Scientist: Let's start with the surface our nanobody covers on ArdA, an antirestriction protein from Bacteroidales. It combines one face of a helix, two loops and the edges of neighbouring strands. These are the sequences.

Target, ArdA: MQEMVLTSPKSAHKSMKEQFESVSSYIVDYLWDQPAIYCGTYKKYNEGSLFGAWLDLRTFDSYEEFIDVCKQLHADEEDPELMFQDYQCFPAEWYSESCMDEEVFDKIIAFIQMDDDKQKAFKAYVSATGDDSISDFEDSYEGEYDSEEDFATHIVNECYDLERMMGNLSYYFDYKAFARDLFISDYIFEDGYVFRR
Starting nanobody: QVQLQESGGGLVQAGGSLRLSCAASGNIGFILSMGWYRQAPGKERELVAGISFRGRTKYADSVKGRFTISRDNAKNTVYLQMNSLKPEDTAVYYCAVYIQDLENGGDIKYYWGQGTQVTVSS

Colleague: Everything we discuss here, structures and outcomes alike, is computed; nothing has been measured. On the target, Phe20 and Glu21 lie on the helix, Ile27 to Trp32 form one loop, Ser49 to Gly52 form another, and Tyr38, Trp54 and Asp56 sit on strands. So it offers greasy and aromatic patches with acidic groups among them. In the starting model, all three of the binder's CDR loops take part.

Scientist: Take Phe30Glu in CDR1 together with Arg56His in CDR2. How does that variant fare?

Colleague: It is expected to be a weaker binder, so the starting design remains the best design so far. Phe30 rests against the target's Phe20 and Glu21, while Arg56 forms a salt bridge with Asp29 and lies against Trp32. The model places neither replacement with confidence. A likely problem is charge: Glu30 brings a negative group towards Glu21, and histidine is a poorer partner for Asp29 than arginine. The two effects can't be separated.

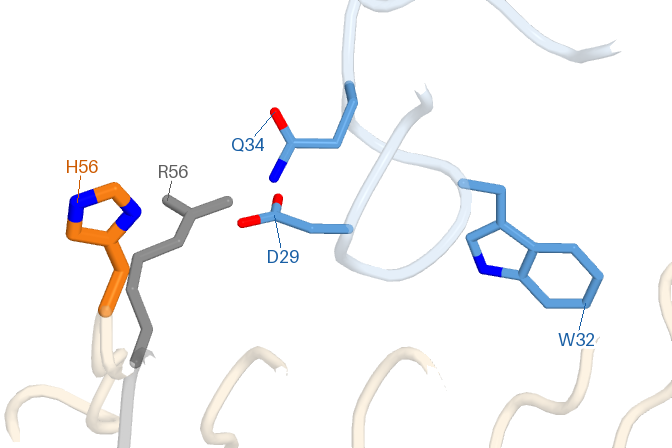
Close-up of Arg56His, with the old side chain in gray, the new one in orange and the target's Asp29, Trp32 and Gln34 in blue. These views use one predicted model apiece and draw its polar contacts as dashes; the text follows the consensus of the predictions, so the two can differ.

Scientist: What about a single mutation in CDR2, Ser52Lys?

Colleague: That one is inferior by the score and is not kept. Ser52 hydrogen-bonds to the target's Asp29 and sits against it. On charge alone, lysine should suit an aspartate, yet the model finds no trustworthy position for it. The contacts don't explain the loss; perhaps the longer side chain simply fits poorly here.

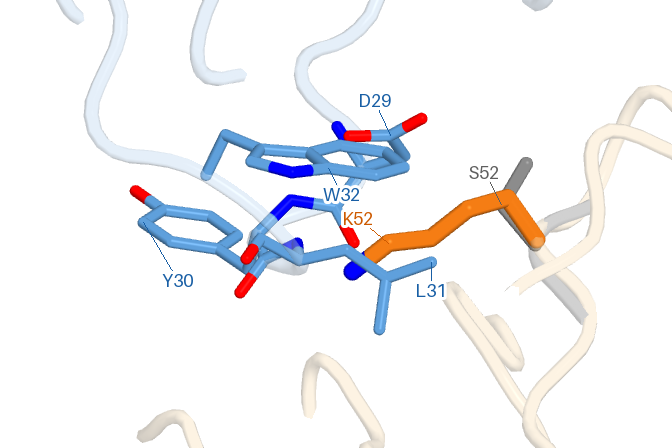
Close-up of Ser52Lys, the variant laid onto the earlier design's pose, with the target's Asp29, Tyr30, Leu31 and Trp32.

Scientist: Now CDR3, with Asn104Tyr and Gly106Arg made together.

Colleague: This variant is superior by the score and becomes the best design so far. Position 104 is at the fringe of the target's Leu50 before and after. The visible change is at 106: glycine has only marginal contact with Tyr38 and Trp54, whereas Arg106 lies against Tyr38, and its backbone hydrogen-bonds to both residues. Arginine probably helps by covering surface that glycine leaves bare, though Tyr104 may contribute too.

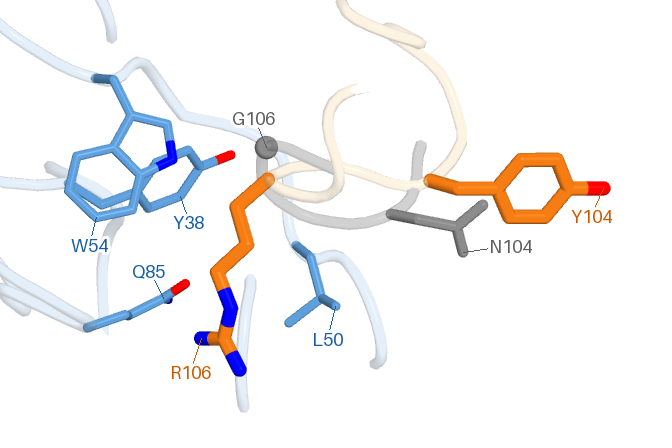
Close-up of Gly106Arg and Asn104Tyr, with the target's Tyr38, Leu50, Trp54 and Gln85.

Scientist: Back to CDR2, where Arg54Ala shortens a side chain.

Colleague: It is expected to be a stronger binder, and it replaces the previous best. That is surprising, because Arg54 has a salt bridge with the target's Asp56 and hydrogen bonds to the backbone of Ser25 and Ile27. Ala54 merely rests against Ser24 and Ser25. The whole pose shifts, though: Phe30 now reaches Lys17, Leu32 reaches Phe20 and Leu47 reaches Trp32, while Ser52 lets go of Asp29. One inference is that the smaller residue allows a better overall fit. As the only mutation, it earns the credit.

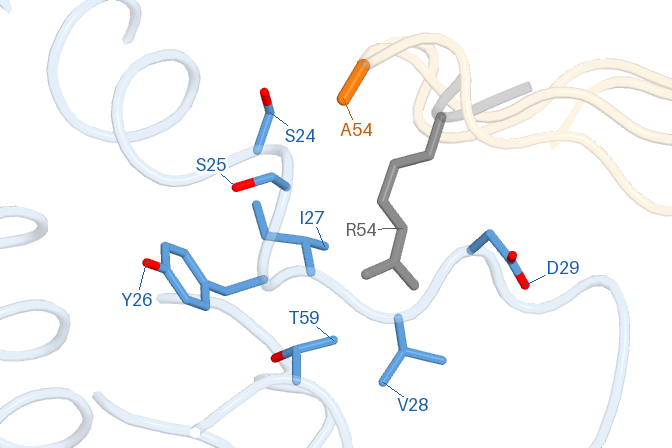
Close-up of Arg54Ala, with the target's Ser24, Ser25, Tyr26, Ile27, Val28, Asp29 and Thr59.

Scientist: Next is a CDR2 pair, Gly50Ala with Ser52Trp.

Colleague: The pair is far inferior by the score, so the best design so far stands. Trp52 does gain contact with the target's Asp29, but Ala50 has no lasting contact. Nearby, Ser33 loses its hydrogen bond to the backbone of Asp29 and its contact with Leu31, and Leu32 comes away from Tyr30. The bulk of tryptophan may be pushing CDR1 aside, but Gly50Ala could share the blame.

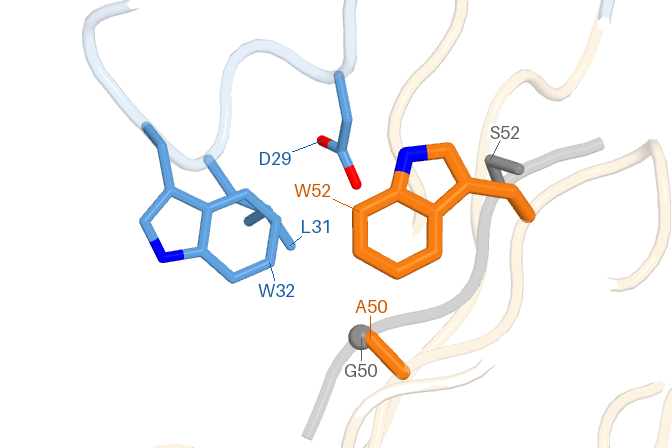
Close-up of Ser52Trp and Gly50Ala, with the target's Asp29, Leu31 and Trp32.

Scientist: And two greasy replacements in CDR3, Gln100Ile and Gly105Phe?

Colleague: Together they are expected to make a weaker binder, and neither is kept. Gln100 lies against the target's Phe20 and hydrogen-bonds to Tyr38 and to the backbone of Gly52. Ile100 keeps only the Phe20 contact, since its side chain cannot hydrogen-bond. Phe105 does find Phe20 and Phe51, and Arg106 gains a salt bridge with Asp86, but these gains don't make up the difference. Which mutation costs more is unclear.

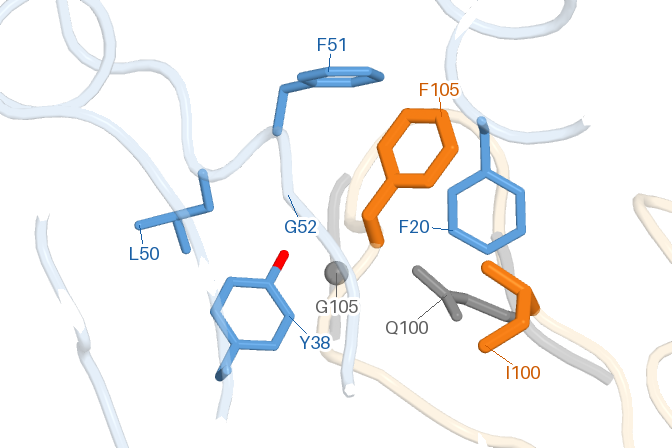
Close-up of Gly105Phe and Gln100Ile, the old binder laid onto the new pose, with the target's Phe20, Tyr38, Leu50, Phe51 and Gly52.

Scientist: Suppose Lys58Tyr in CDR2 is joined by Arg106Leu in CDR3.

Colleague: The score hardly distinguishes that variant from the best design so far, which is retained. Tyr58 rests on the target's Trp32, just as Lys58 does. Leu106 still covers Tyr38 and Gln85, adds Trp54, and keeps the backbone hydrogen bond to Trp54. Arginine's charge therefore seems unnecessary at 106, presumably because much of the contact comes from bulk and backbone.

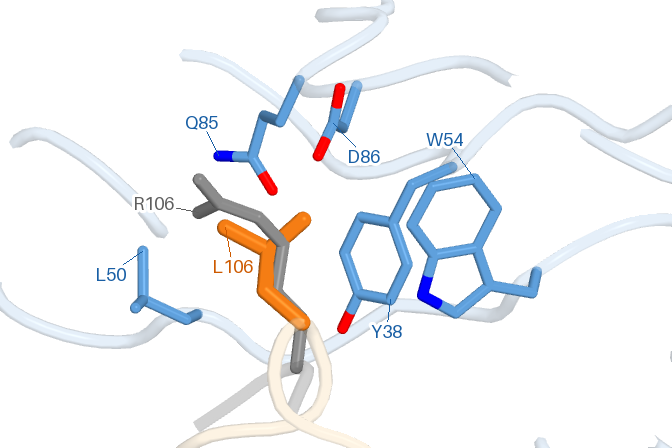
Close-up of Arg106Leu, with the target's Tyr38, Leu50, Trp54, Gln85 and Asp86.

Scientist: Then a large side chain in CDR2, Ile51Trp.

Colleague: It comes out level by the score, and the best design so far does not change. Ile51 sits at the margin of the target's Leu31. With Trp51, the backbone there hydrogen-bonds to Tyr30, and Phe53 reaches Phe20, but Leu32 loses Tyr30 and Leu47 loses Trp32. Gains and losses may roughly cancel.

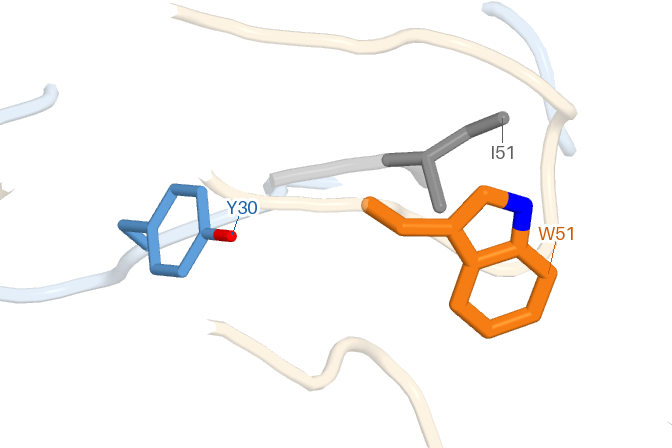
Close-up of Ile51Trp, with the target's Tyr30.

Scientist: How about Leu32Ile in CDR1 plus Arg106Pro in CDR3?

Colleague: No real difference is predicted, so this pair isn't adopted either. Leu32 touches the target's Phe20 and Tyr30; Ile32 leans on Asp29 instead. Pro106 stays against Tyr38, picks up Trp54 and Asp86, and preserves the backbone hydrogen bond to Trp54. Like leucine, proline seems to supply enough nonpolar surface at 106.

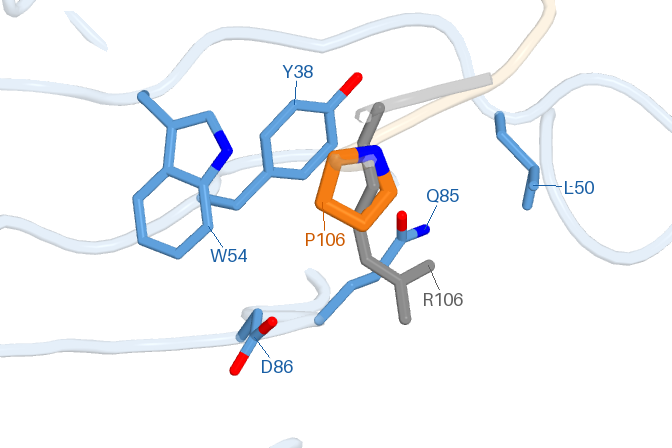
Close-up of Arg106Pro, with the target's Tyr38, Leu50, Trp54, Gln85 and Asp86.

Scientist: Consider Ser33Asn in CDR1 with Arg56Glu in CDR2.

Colleague: That variant is expected to be a much weaker binder and is dropped. Asn33 keeps the hydrogen bond to the backbone of the target's Asp29 but loses Leu31. Arg56, which in this pose only skirts Ser25, Asp56 and Thr59, becomes a glutamate with no stable contact. Reversing the charge beside an acidic residue is a plausible cause, though Ser33Asn isn't cleared.

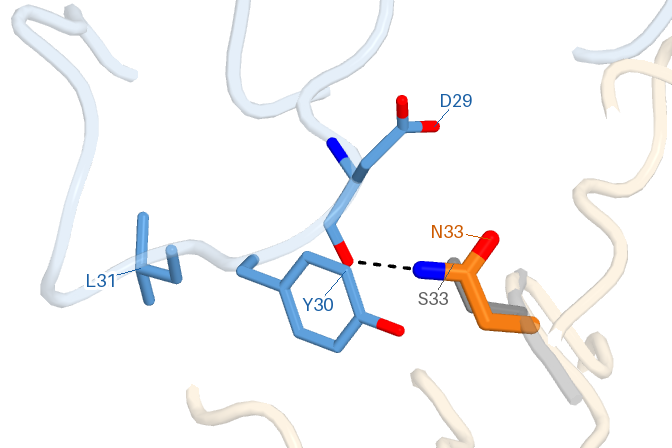
Close-up of Ser33Asn, with the target's Asp29, Tyr30 and Leu31.

Scientist: What do Phe30Tyr in CDR1 and Leu102Asn in CDR3 do as a pair?

Colleague: They leave the score about where it was, and the best design so far is kept. Tyr30 still lies on the target's Lys17 and Phe20, losing only Glu21. Asn102 gives up Leu102's contacts with Lys17 and Phe20 altogether. Tyrosine probably works because it is still aromatic, and the contact from Leu102 looks dispensable.

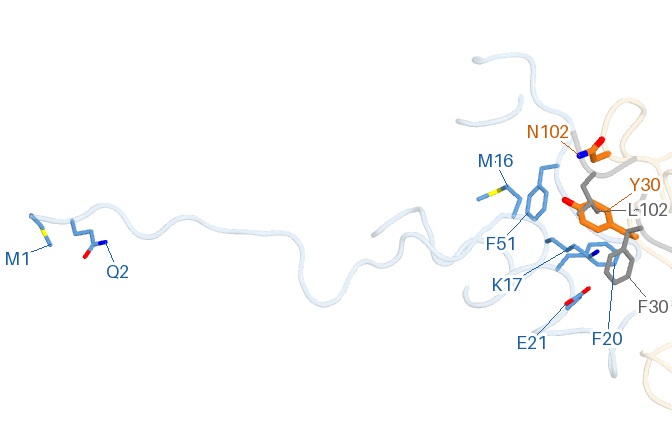
Close-up of Phe30Tyr and Leu102Asn, with the target's Met1, Gln2, Met16, Lys17, Phe20, Glu21 and Phe51.

Scientist: Lys58Met in CDR2 and Gly105Leu in CDR3 would be another pair.

Colleague: By the score this one is far inferior, and it goes no further. Met58 loses the target's Trp32, which both lysine and tyrosine hold at that position. Leu105 is only at the edge of Leu50, and Leu32, Ser33 and Ala54 each lose a contact as well. Added bulk at 105 may disturb the fit, but the two mutations can't be told apart.

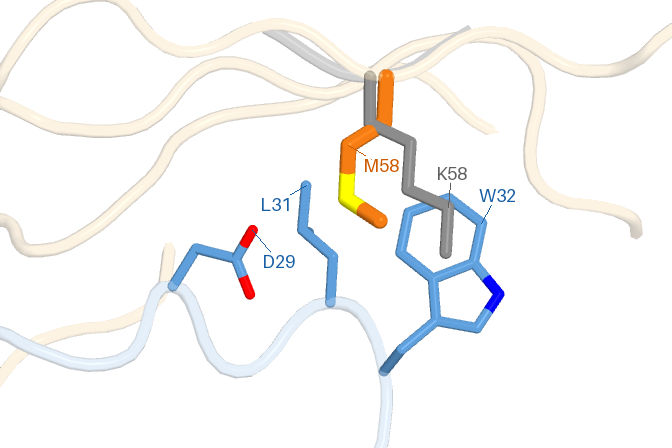
Close-up of Lys58Met, with the target's Asp29, Leu31 and Trp32.

Scientist: Staying in CDR3, what happens with Tyr98Lys and Gln100Tyr?

Colleague: A much weaker binder is expected, so the best design so far holds its place. Tyr100 reproduces the contacts of Gln100 with the target's Phe20, Tyr38 and the backbone of Gly52. Lys98 stays on Tyr30 and hydrogen-bonds to its backbone, but leaves Leu31. Swapping an aromatic ring for a charge on this greasy patch may hurt, yet the contacts alone don't account for so large a drop.

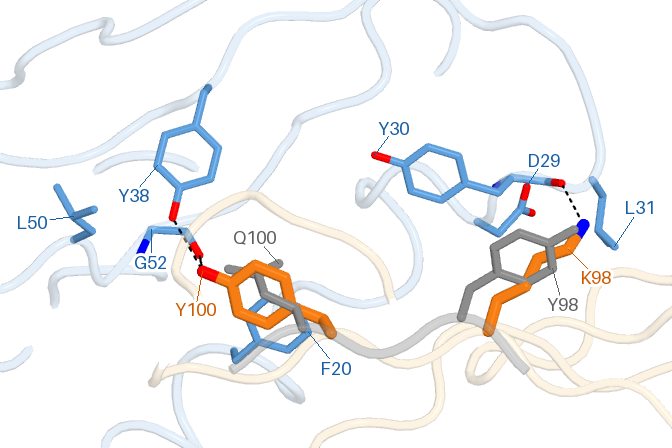
Close-up of Gln100Tyr and Tyr98Lys, with the target's Phe20, Asp29, Tyr30, Leu31, Tyr38, Leu50 and Gly52.

Scientist: And Phe53Tyr in CDR2 with Glu103Gly in CDR3?

Colleague: This variant is superior by the score and becomes the best design so far. Tyr53 keeps Phe53's place against the target's Glu21 and Ser24 and adds a hydrogen bond to Glu21. Gly103 retains the backbone-to-backbone hydrogen bond with Leu50. Elsewhere, Ser52 regains Asp29 and Arg106 reaches Trp54. The new hydroxyl may help, as may removing a negative charge from a binder that faces acidic residues; the pair doesn't say which.

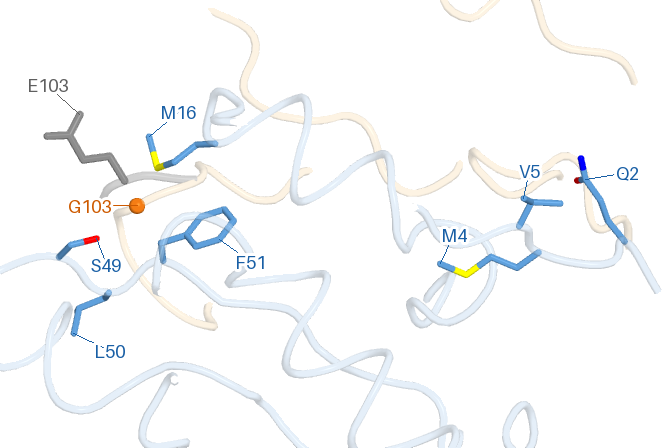
Close-up of Glu103Gly, with the target's Gln2, Met4, Val5, Met16, Ser49, Leu50 and Phe51.

Scientist: Now Tyr53Phe, which restores the earlier residue, together with Arg106Ile.

Colleague: The two designs are nearly indistinguishable by the score, and the best design so far is unchanged. Phe53 loses the hydrogen bond to the target's Glu21 but still rests there. Ile106 gives up Trp54's side and the salt bridge with Asp86, yet keeps Tyr38 and the backbone hydrogen bond to Trp54. Neither polar contact seems essential, perhaps because the nonpolar contacts that remain do most of the work.

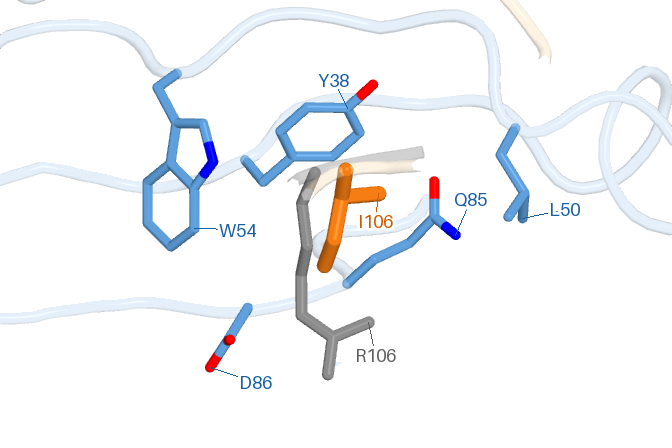
Close-up of Arg106Ile, with the target's Tyr38, Leu50, Trp54, Gln85 and Asp86.

Scientist: Which design ends up as the overall best?

Colleague: The one with Phe53Tyr and Glu103Gly, which also carries Asn104Tyr, Gly106Arg and Arg54Ala. It is expected to be a far stronger binder than the starting design, though the model is only moderately confident in its interface.

Final nanobody: QVQLQESGGGLVQAGGSLRLSCAASGNIGFILSMGWYRQAPGKERELVAGISYAGRTKYADSVKGRFTISRDNAKNTVYLQMNSLKPEDTAVYYCAVYIQDLGYGRDIKYYWGQGTQVTVSS

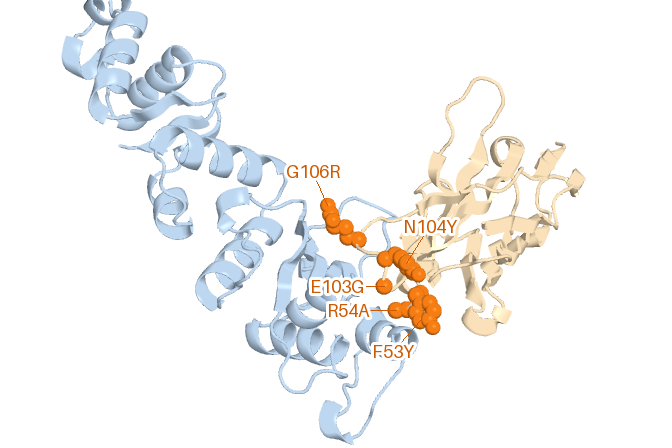
The whole final complex, with the target in pale blue, the binder in pale orange and the side chains that differ from the start as orange spheres.

Scientist: So what does this target want from a binder?

Colleague: The predictions favor an aromatic residue at 30, over the target's Phe20 and Lys17, and another at 53, against Glu21 and Ser24. Phenylalanine and tyrosine both serve at each. At 54, small is better: Ala54 beats Arg54 on its own, despite the lost salt bridge. Position 52 favors a small polar serine beside Asp29; lysine alone does worse, and tryptophan appears in a pair that does much worse.

Keep Arg56 near the acidic Asp29 and Asp56, since histidine and glutamate there both belong to losing pairs. Position 58 should cover Trp32, which lysine and tyrosine do and methionine doesn't.

In CDR3, the safer choices are Tyr98 on Tyr30 and Gln100 for its hydrogen bonds near Tyr38 and Gly52, while 102 is forgiving. Gly103 and Gly105 pair with Leu50 through their backbones, and both bulky replacements at 105 sit in losing pairs. At 106, a side chain with some bulk is favored against Tyr38 and Trp54; arginine, leucine, proline and isoleucine all score similarly.

What to avoid is negative charge facing the acidic residues, and bulk where the loops fit closely. Most of these lessons come from paired mutations, so apart from Arg54Ala and Ser52Lys, the blame or credit at any one position remains tentative.